User: The target is the DUF1643 domain-containing protein from Flavobacteriaceae, and the binder is a nanobody. Every structure and every verdict on binding here is computed by a model, not measured in a lab.
Target sequence: MKNQLICLPENDQHKRFILAKKGKKNLLVIGLNPSTANEKALDSTSKNINQIALNNGFDGWLLVNLYPQRSSKPVDLDITEDKTLFWQNIHWIKHILDRDQFQIHEAWLCWGDGVDTMGRYYLKQAAGYLYRELKDFKFSYNVIGTTRSGNPCHPSPQSVNCHIGPVDKVKFEKFDFQNYVKSVKLEPEIKLNGLEFK
Starting nanobody, the first parent sequence, numbered sequentially along the chain: QVQLQESGGGLVQAGGSLRLSCAASGSFLSIYAMGWYRQAPGKEREFVATISSGGRTLYADSVKGRFTISRDNAKNTVYLQMNSLKPEDTAVYYCAVRAFFFDRDPRYVDYWGQGTQVTVSS

Backbone model:
């Protein structure tokens, strides 16, 4: 774990929009929701994210999530999303990428089956809205595998060790994010342009 | 939308002190780092100091030990205490809001204040 972590917001036990380690070659990583990692320390999943990214040629990353509510257990996520928080997350992610400070050209999707097995329908919608906001960046989209249900595999130690292989052998493979979200029903309205609520 | 209003500038003799304030209003204030930049006549805008929402600070080498940045999250206000002022500190001082606390590059400032003049006479 490195001492140059960025966490936005800092010292917030309820939400996290961004966790980042800036390197020379940076990767966008999109997970399900944040757990305990912050500006002071990575958790077990983000340690795996760091190692897998490094092994695939990326010494930095920008970790964002489908929903910014902190929880160690996806079953504890709110059943119904806070709509303000939901849209702040989507628009904040786009804002950071528009600044192009990280020079990102590739993304790694890794939210696991929690996206559609936990009854939080807003999670799959978030993937759809994110694709709509991100498609013009022309990212290459990667996964470390797909689950039996067709979802991007999760990078937790349990998931990687049990279902993918040794962490040092995990390789990115291309993923068709557009096709993955093509059936997601999206509303046309974007009321919250992220930082415009400022 | 973040709006920033600086105050506290003015004329002071060398060796003196000033305290700048910047009141912020808008969304996402609890996330942003806040800071100060300055621009002297004929020079580019330069980093002075920044403070994260969690209170971590960075200073330009030219001001270390003389300037202190602080913030009051309840008031959404950032302060710059400037002691032992030198004629070289004469500049317009700009309040700034940015996502990444460690980044000194003014190109990645999200919002700027209007600026407040500080003049240090010899």
């Amino acid at each position: 774990m490195k001492n140059q972590l960025i966490c936005l917001p800092e010292n917030d036990q309820h939400k996290r929009f961004i966790l980042a380690k800036k390197g020379k070659k940076n990767l966008l990583v999109i997970g399900l929701n944040p757990s305990t990692a912050n500006e002071k320390a990575l958790d077990s999943t983000s340690k795996n994210i760091n190692q897998i990214a490094l092994n695939n040629g990326f010494d930095g990353w920008l970790l964002v999530n489908l929903y910014p509510q902190r929880s160690s257990k996806p079953v504890d996520l709110d059943i119904t999303e806070d709509k303000t928080l939901f849209w702040q997350n989507i628009h904040w992610i786009k804002h950071i990428l528009d600044r192009d400070q990280f020079q990102i050209h590739e993304a790694w999707l890794c939210w696991g089956d929690g996206v559609d097995t936990m009854g939080r329908y807003y999670l799959k919608q978030a993937a759809g809205y994110l694709y709509r906001e991100l498609k013009d960046f022309k990212f290459s989209y990667n996964v470390i595998g797909t689950t039996r249900s067709g979802n991007p595999c999760h990078p937790s130690p349990q998931s990687v060790n049990c279902h993918i292989g040794p962490v040092d052998k995990v390789k990115f493979e291309k993923f068709d994010f557009q096709n993955y979200v093509k059936s997601v029903k999206l509303e046309p309205e974007i009321k919250l342009n992220g930082l415009e609520f400022k | 939308q973040v709006q920033l209003q600086e105050s506290g500038g003015g004329l002071v003799q060398a060796g003196g002190s000033l305290r700048l304030s910047c009141a912020a209003s808008g969304s996402f204030l609890s996330i942003y780092a806040m800071g100060w930049y300055r621009q002297a006549p004929g020079k580019e805008r330069e980093f002075v100091a920044t403070i994260s929402s969690g209170g971590r600070t960075l200073y330009a080498d030219s001001v270390k030990g003389r300037f202190t940045i602080s913030r009051d999250n309840a008031k959404n206000t950032v302060y710059l205490q400037m002691n032992s002022l030198k004629p070289e500190d004469t500049a317009v001082y700009y309040c700034a809001v940015r996502a990444f606390f460690f980044d000194r590059d003014p190109r990645y400032v999200d919002y700027w204040g209007q600026g407040t003049q500080v003049t240090v006479s010899s």
The first mutant changes tyrosine 108 to glutamate and valine 109 to isoleucine, both in CDR3. In the parent sequence, Tyr108 packs against the target's Gln101, and Val109 only grazes the target's Arg99. Is this pair predicted to undermine what the parent sequence already does well against the target?

Model: Yes, it undermines it, and by a large margin in the prediction. The model finds no placement it trusts, so there are no new contacts to read. Glutamate gives up tyrosine's aromatic ring, which may be part of the loss, but the two mutations can't be separated. The parent sequence stands.

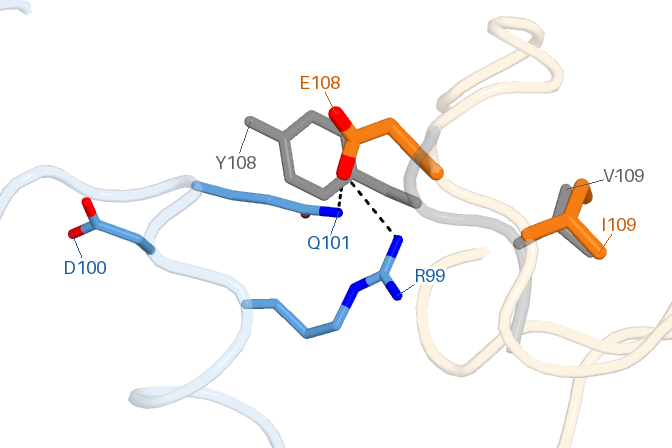
Tyrosine 108 to glutamate and valine 109 to isoleucine, old side chains in gray and new in orange, near the target's Arg99, Asp100 and Gln101 in blue. The close-ups each come from a single predicted structure, whose polar contacts are dashed; the description keeps to bonds found in a majority of the models.

User: Next, isoleucine 31 to leucine in CDR1, serine 52 to threonine in CDR2 and phenylalanine 102 to tryptophan in CDR3. Ile31 sits against the target's Leu8, Pro9, Phe17 and Trp92, Ser52 hydrogen-bonds to the target's Glu10, and Phe102 packs on the target's Ile6. Does this make a better binder, as predicted?

Model: No, a worse one, by prediction. Yet Leu31 touches the same four residues, Thr52 keeps its hydrogen bond and also packs on Glu10, and Trp102 adds the target's Lys22 to Ile6. The one visible loss is between the binder's Phe100 and the target's Leu8. That hardly explains the result, and the parent sequence is kept.

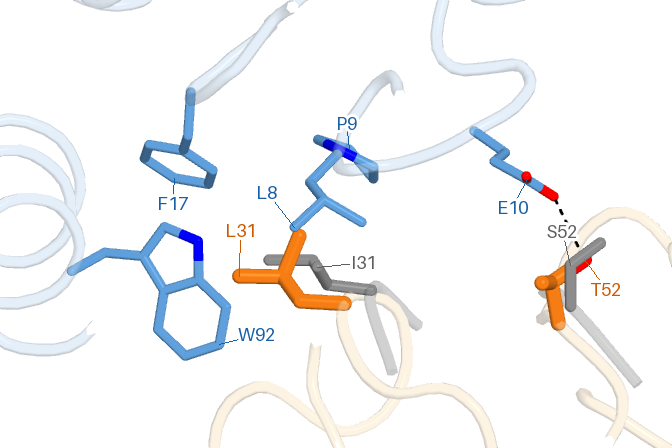
Isoleucine 31 to leucine and serine 52 to threonine, with the target's Leu8, Pro9, Glu10, Phe17 and Trp92.

User: Now serine 30 to alanine, serine 53 to glycine and aspartate 110 to arginine. Ser30, in CDR1, has no steady contact with the target. Ser53, in CDR2, just reaches the target's Glu10. Asp110, in CDR3, hydrogen-bonds to the target's His95 and forms a salt bridge with its Arg99. Could you kindly advise me whether the trio is expected to weaken or strengthen the binder's grip?

Model: Weaken it, severely, according to the model, which no longer settles on a dependable arrangement. A likely contributor is charge: arginine 110 would set a positive group near the target's Arg99, where the parent sequence has a negative one. The parent sequence remains in place.

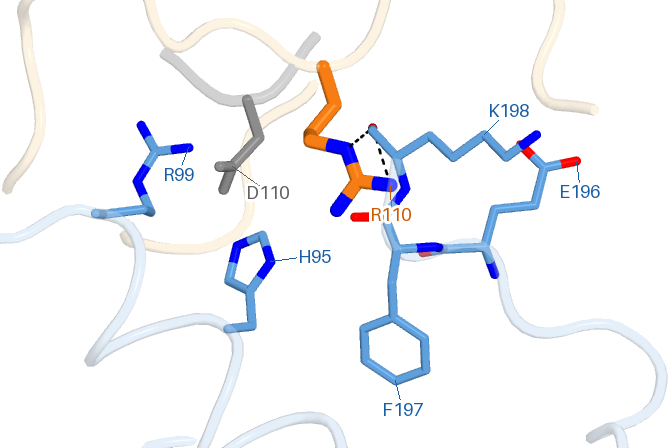
Aspartate 110 to arginine, with the target's His95, Arg99 and nearby chain end from Glu196 to Lys198.

User: Take serine 30 to tyrosine with phenylalanine 102 to valine. Ser30 still has no steady partner, and Phe102 packs on the target's Ile6. Judge this mutant: does predicted binding to the target drop?

Model: No, it holds steady in the prediction, at about the level of the parent sequence, which is therefore retained. Tyr30 now packs on the target's Pro9 and Lys15, while Val102 still meets Ile6. Valine is smaller but also nonpolar, which probably lets it serve beside Ile6. Why the extra contacts of Tyr30 bring no gain isn't apparent.

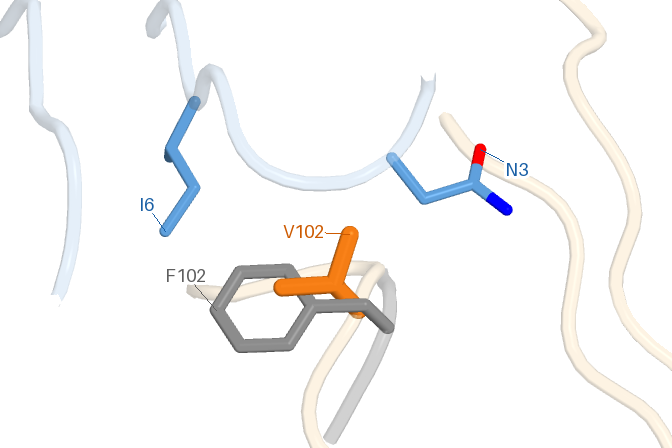
Phenylalanine 102 to valine, with the target's Asn3 and Ile6.

User: Another trio: serine 30 to tryptophan, serine 52 to histidine and alanine 99 to isoleucine. Ser30 makes no steady contact, Ser52 hydrogen-bonds to the target's Glu10, and Ala99, in CDR3, packs on the target's Trp92. Choose one label for its predicted effect: beneficial, detrimental or neutral.

Model: Detrimental, and strongly so by prediction. The binder has no trustworthy modelled position, so the fate of those contacts is unknown. All three replacements are bulkier, so crowding is a possible cause, though nothing shows which one matters. The parent sequence is unchanged.

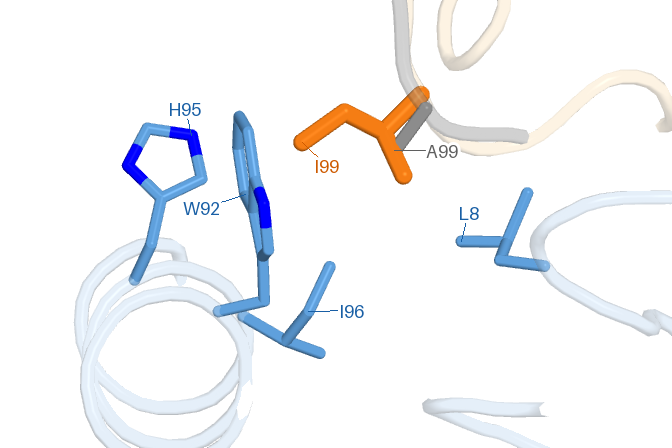
Alanine 99 to isoleucine, with the target's Leu8, Trp92, His95 and Ile96.

User: Consider serine 53 to tryptophan in CDR2 with arginine 107 to lysine in CDR3. Ser53 barely reaches the target's Glu10, and Arg107 has no steady contact. Could you give me your best estimate of whether this strengthens, weakens or preserves binding?

Model: Strengthens it, by this computed estimate, and plainly. The backbone at Trp53 now hydrogen-bonds to the target's Glu10, the backbone at Lys107 does so to its Arg99, and the binder's Arg56 gains a hydrogen bond to its Gln4. These added polar contacts probably help, though the two mutations share the credit. Both are carried into the new parent sequence.

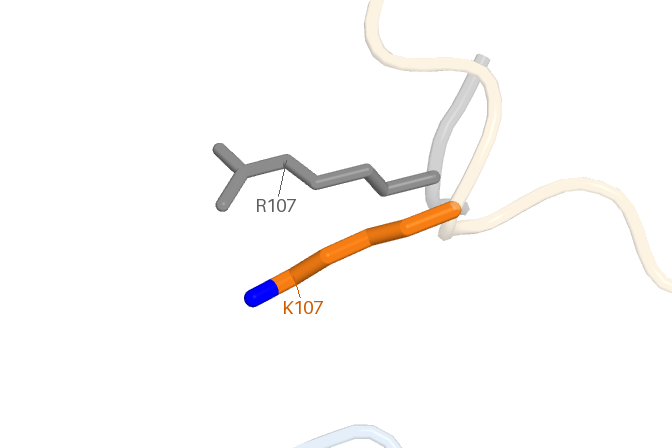
Arginine 107 to lysine, with no target residue close enough to be drawn.

User: From that parent sequence, phenylalanine 28 goes to glycine and alanine 99 to proline. Phe28, in CDR1, packs on the target's Gln88 and Phe197, and Ala99 on its Trp92. Is this predicted to undermine what the parent sequence does well?

Model: No, it builds on it, with a clear predicted improvement. Gly28 only skims the target's Lys198, but Pro99 packs on its Ile96 and Arg99, and the binder's Trp53 now packs on its Glu10 too. The backbone hydrogen bond from Lys107 to Arg99 disappears. Proline's larger nonpolar surface may suit Ile96, but the gain can't be assigned to either mutation alone. Both join the parent sequence.

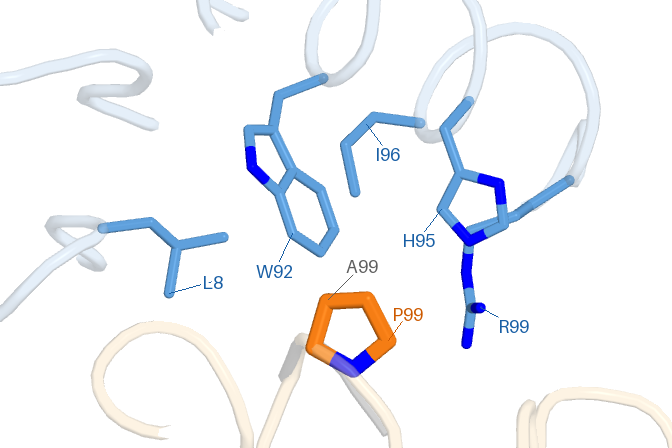
Alanine 99 to proline, with the target's Leu8, Trp92, His95, Ile96 and Arg99.

User: Now glycine 28 to serine, glycine 54 to alanine and phenylalanine 102 to tyrosine. Gly28 skims the target's Lys198, the backbone of Gly54 in CDR2 hydrogen-bonds to its Glu10, and Phe102 packs on its Met1, Ile6 and Lys22. Is this a better binder in the model's view?

Model: No, a much worse one, as modelled. Ser28 does pack on Lys198, but Ala54 loses the hydrogen bond and merely brushes Glu10 and Asn11. Tyr102 keeps only Ile6, and the binder's Phe101 lets go of Ile6. The missing bond to Glu10 and the thinner nonpolar contact likely both count. The parent sequence holds.

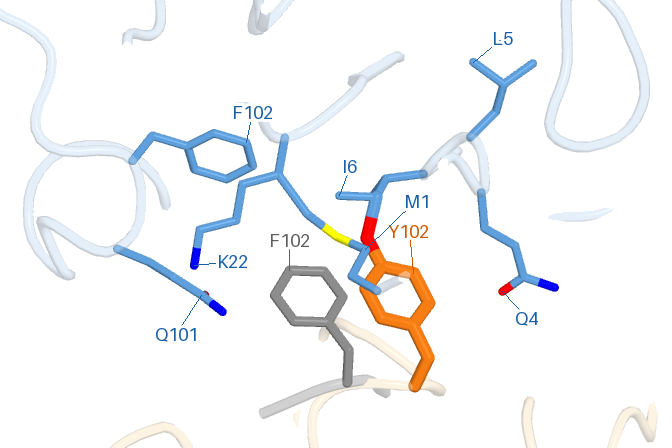
Phenylalanine 102 to tyrosine, among target residues including Met1, Gln4, Ile6 and Lys22.

User: Then isoleucine 31 to threonine, leucine 58 to arginine and tyrosine 108 to leucine. Ile31 still packs on the target's Leu8, Pro9, Phe17 and Trp92. Leu58, in CDR2, has no steady contact. Tyr108 packs on the target's Arg99 and Gln101, and its backbone hydrogen-bonds to Arg99. Could you advise me whether the predicted grip weakens or strengthens?

Model: It weakens greatly, by prediction. Thr31 keeps Leu8 and Trp92 but loses Pro9 and Phe17. Arg58 finds no steady partner, while Leu108 preserves every contact of Tyr108. Elsewhere, the binder's Trp53 loses both its contacts with Glu10 and Phe101 loses Ile6, though Pro99 gains Trp92. Threonine is smaller and more polar than isoleucine, which probably suits this greasy patch poorly. The parent sequence stays.

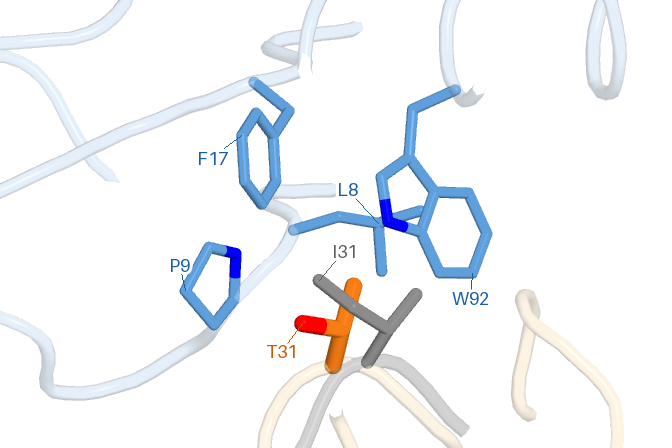
Isoleucine 31 to threonine, with the target's Leu8, Pro9, Phe17 and Trp92.

User: Next, tyrosine 108 to arginine and aspartate 110 to threonine. Tyr108 has the contacts just described, and Asp110 keeps its hydrogen bond to the target's His95 and salt bridge with Arg99. Judge the mutant: does predicted binding drop?

Model: Yes, it drops steeply in the model, and no convincing pose remains. Arginine brings positive charge near the target's Arg99 while threonine removes the negative charge that pairs with it, a plausible double penalty. The parent sequence is kept.

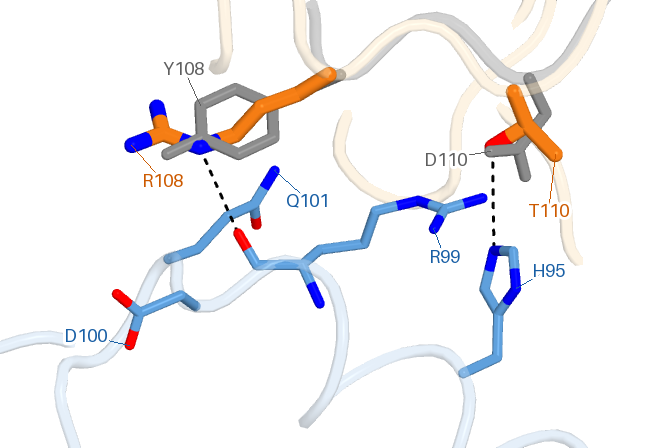
Tyrosine 108 to arginine and aspartate 110 to threonine, with the target's His95, Arg99, Asp100 and Gln101.

User: What about serine 27 to methionine, tryptophan 53 to arginine and aspartate 103 to serine? Ser27, in CDR1, packs on the target's Phe197. Trp53 packs on its Glu10 and hydrogen-bonds to it through the backbone. Asp103, in CDR3, has a salt bridge with its Arg99 and a hydrogen bond to its Gln101. Which label fits the prediction: beneficial, detrimental or neutral?

Model: Detrimental, by a wide predicted margin, with the binding mode left unresolved. Serine 103 has no charge with which to replace aspartate's salt bridge, a likely part of the cost. An arginine facing Glu10 looks attractive on charge alone, yet it doesn't rescue this combination. The parent sequence stands.

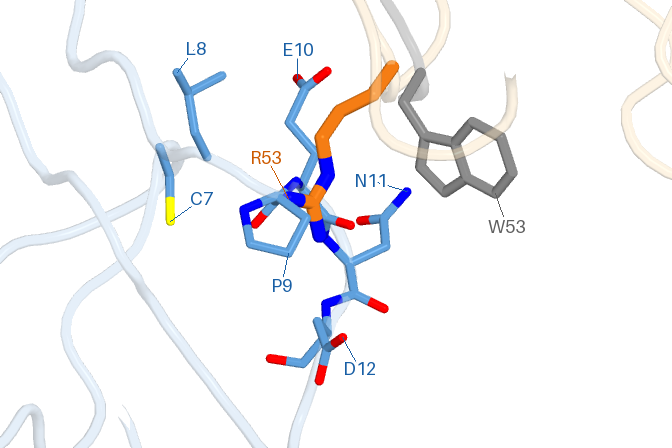
Tryptophan 53 to arginine, laid onto the earlier design's pose, with the target's Cys7 to Asp12 around Glu10.

User: Now isoleucine 31 to methionine, leucine 58 to aspartate and phenylalanine 101 to proline. Ile31 has its usual four neighbours, the target's Leu8, Pro9, Phe17 and Trp92. Leu58 touches nothing steadily, and Phe101, in CDR3, packs on the target's Met1 and Ile6. What is your best estimate: does predicted binding strengthen, weaken or stay the same?

Model: It strengthens, by this estimate, and plainly. Met31 keeps all four neighbours, Asp58 still has no steady contact, and Pro101 keeps Ile6 but not Met1. The binder's Asp103 gains a salt bridge with the target's Lys22, and the backbones of Lys107 and Val109 hydrogen-bond to its Arg99, while Pro99 no longer packs there. The new polar contacts probably outweigh the losses, but no single mutation can claim the gain. All three enter the parent sequence.

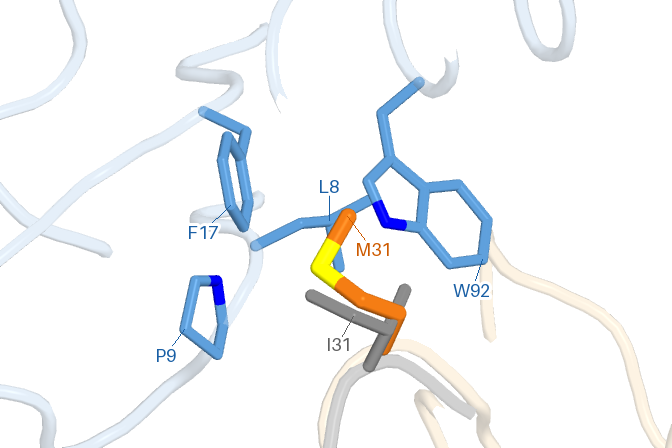
Isoleucine 31 to methionine, with the target's Leu8, Pro9, Phe17 and Trp92.

User: On that background, glycine 28 goes to phenylalanine, methionine 31 to aspartate and tryptophan 53 to serine. Gly28 lightly touches the target's Trp92 and Phe197, Met31 packs on its four neighbours, and Trp53 holds Glu10 by packing and a backbone hydrogen bond. Is the mutant expected to undermine the parent sequence's strengths?

Model: Yes, it undermines them heavily, by prediction, and the binder shifts on the target. Phe28 packs on the target's Thr84, Gln88 and Phe197. Asp31 gains a salt bridge with its Lys15 but keeps only Pro9 of the old four, and the Ser53 side chain hydrogen-bonds to the backbone of Glu10. Meanwhile Ser27 loses Phe197, Gly54 its bond to Glu10 and Pro101 its hold on Ile6, though Pro99 gains Trp92 and Arg99. A charged side chain is probably a poor match for the nonpolar patch under position 31. The parent sequence remains.

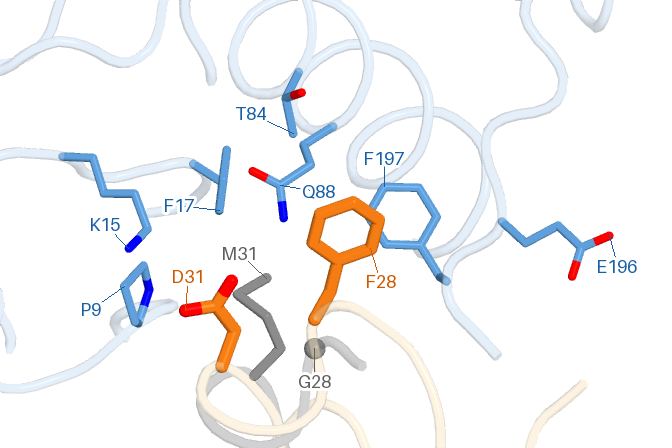
Methionine 31 to aspartate and glycine 28 to phenylalanine, with target residues including Pro9, Lys15, Phe17, Gln88 and Phe197.

User: Try serine 27 to tyrosine, phenylalanine 100 to tryptophan and aspartate 103 to valine. Ser27 packs on the target's Phe197. Phe100, in CDR3, is buried among its Ile6, Leu8, Ile96, Gln101 and Phe102. Asp103 pairs with its Lys22 and hydrogen-bonds to Gln101. Does this make a better binder on the predictions?

Model: No, a far worse one, on the predictions. Tyr27 adds the target's Glu196 to Phe197, and Trp100 trades Leu8 for Leu62 while keeping its other neighbours. Val103 only packs on Gln101. The binder's Trp53 also loses its backbone hydrogen bond to Glu10, and Pro101 loses Ile6. Valine can't form aspartate's salt bridge, a likely share of the damage. The parent sequence is retained.

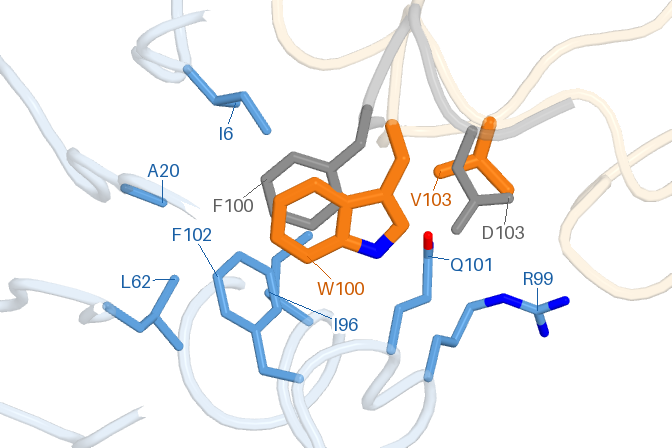
Phenylalanine 100 to tryptophan and aspartate 103 to valine, with target residues including Ile6, Leu62, Ile96, Gln101 and Phe102.

User: Then tryptophan 53 to glutamate, phenylalanine 102 to asparagine and tyrosine 108 to threonine. Trp53 holds the target's Glu10 as before, Phe102 now packs on its Gln4, and Tyr108 on its Gln101. Is the grip predicted to weaken or strengthen?

Model: It weakens drastically in the model, which offers no credible pose. Glutamate 53 would place negative charge near the target's own Glu10, and the other two mutations give up aromatic rings. Any of these could contribute. The parent sequence stays.

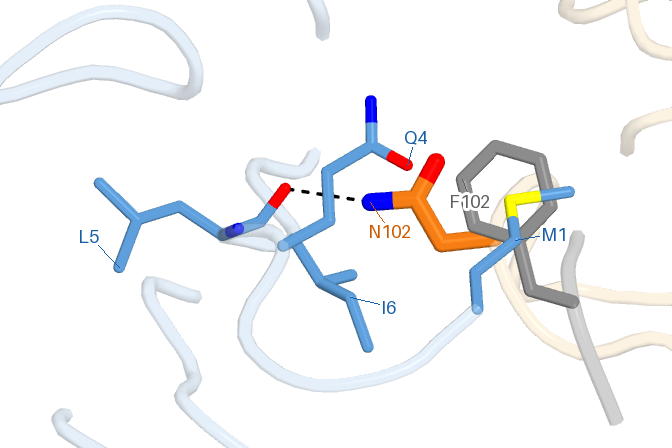
Phenylalanine 102 to asparagine, with the target's Met1, Gln4, Leu5 and Ile6.

User: Now serine 27 to tyrosine with aspartate 110 to tryptophan. Ser27 packs on the target's Phe197, and Asp110 has its hydrogen bond to His95 and salt bridge with Arg99. Does predicted binding drop?

Model: No, it holds roughly steady, as predicted, so the parent sequence isn't replaced. Tyr27 still packs on Phe197, and Trp110 packs on the target's Trp92, His95, Ile96 and Arg99. Pro99 loses Ile96, and the backbones of Lys107 and Val109 lose their hydrogen bonds to Arg99. Tryptophan's broad aromatic surface probably offsets the lost polar contacts.

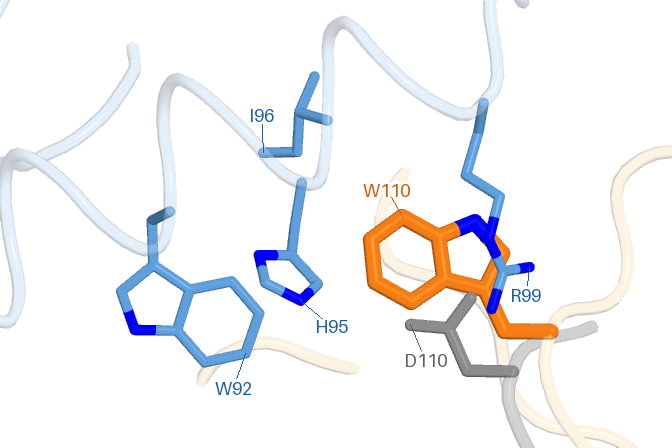
Aspartate 110 to tryptophan, with the target's Trp92, His95, Ile96 and Arg99.

User: And glycine 28 to isoleucine, methionine 31 to phenylalanine and tryptophan 53 to serine? Gly28 lightly touches the target's Trp92 and Phe197, Met31 packs on Leu8, Pro9, Phe17 and Trp92, and Trp53 holds Glu10. Beneficial, detrimental or neutral, by prediction?

Model: Detrimental, with a large predicted loss. Phe31 keeps all four neighbours, but Ile28 has no steady contact and Ser53 scarcely meets Glu10. Ser27 loses Phe197 and Pro101 loses Ile6, while Pro99 gains Trp92. The weakened hold on Glu10 is a likely factor. The parent sequence is unchanged.

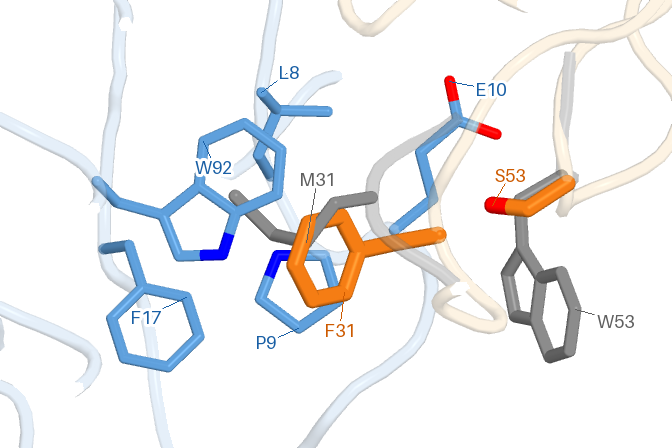
Methionine 31 to phenylalanine and tryptophan 53 to serine, with the target's Leu8, Pro9, Glu10, Phe17 and Trp92.

User: Which design is the overall best, then?

Model: The current parent sequence, predicted to bind far better than the starting nanobody. It carries glycine 28, methionine 31, tryptophan 53, aspartate 58, proline 99, proline 101 and lysine 107.
Final sequence: QVQLQESGGGLVQAGGSLRLSCAASGSGLSMYAMGWYRQAPGKEREFVATISWGGRTDYADSVKGRFTISRDNAKNTVYLQMNSLKPEDTAVYYCAVRPFPFDRDPKYVDYWGQGTQVTVSS

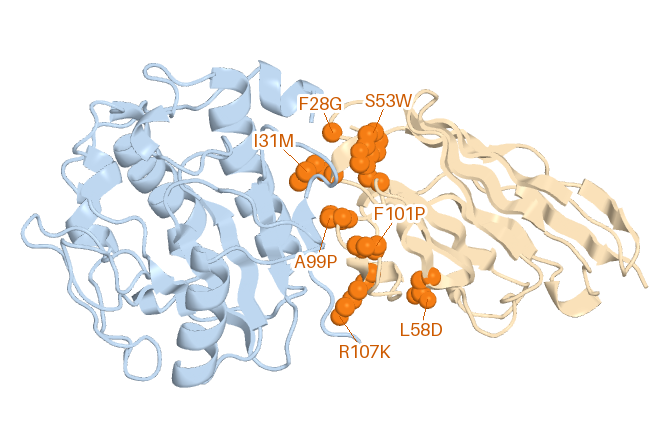
The whole final complex, target in pale blue and binder in pale orange, with the side chains that differ from the start as orange spheres.

User: So what does this target want from a binder?

Model: The predictions favor nonpolar side chains over its greasy surface. Position 31 faces the target's Leu8, Pro9, Phe17 and Trp92, where isoleucine and methionine serve well and threonine or aspartate loses contacts. Leucine and phenylalanine keep the contacts but appear only in losing combinations, so they remain uncertain. Phe100 fills the space among Ile6, Leu8, Ile96 and Phe102. At 102, valine roughly matches phenylalanine in one pairing.

Around the target's Glu10, they favor Ser52, Trp53 and Gly54 together. Arginine, serine and glutamate at 53 all fall in losing mixtures, as does alanine at 54.

Charge should complement the target. Asp103 answers Lys22 and Gln101, and Asp110 answers His95 and Arg99. Arginine at 110 is best avoided, although tryptophan there appears tolerable. Tyr108 is worth keeping: glutamate, arginine, leucine and threonine all come with large predicted losses, though never alone.

Glycine 28 and prolines 99 and 101 belong to improved combinations, but their separate effects are unknown. Positions 30 and 58 matter less clearly. And contacts alone are no guarantee, since some mutants keep most of them and still fare worse in the predictions.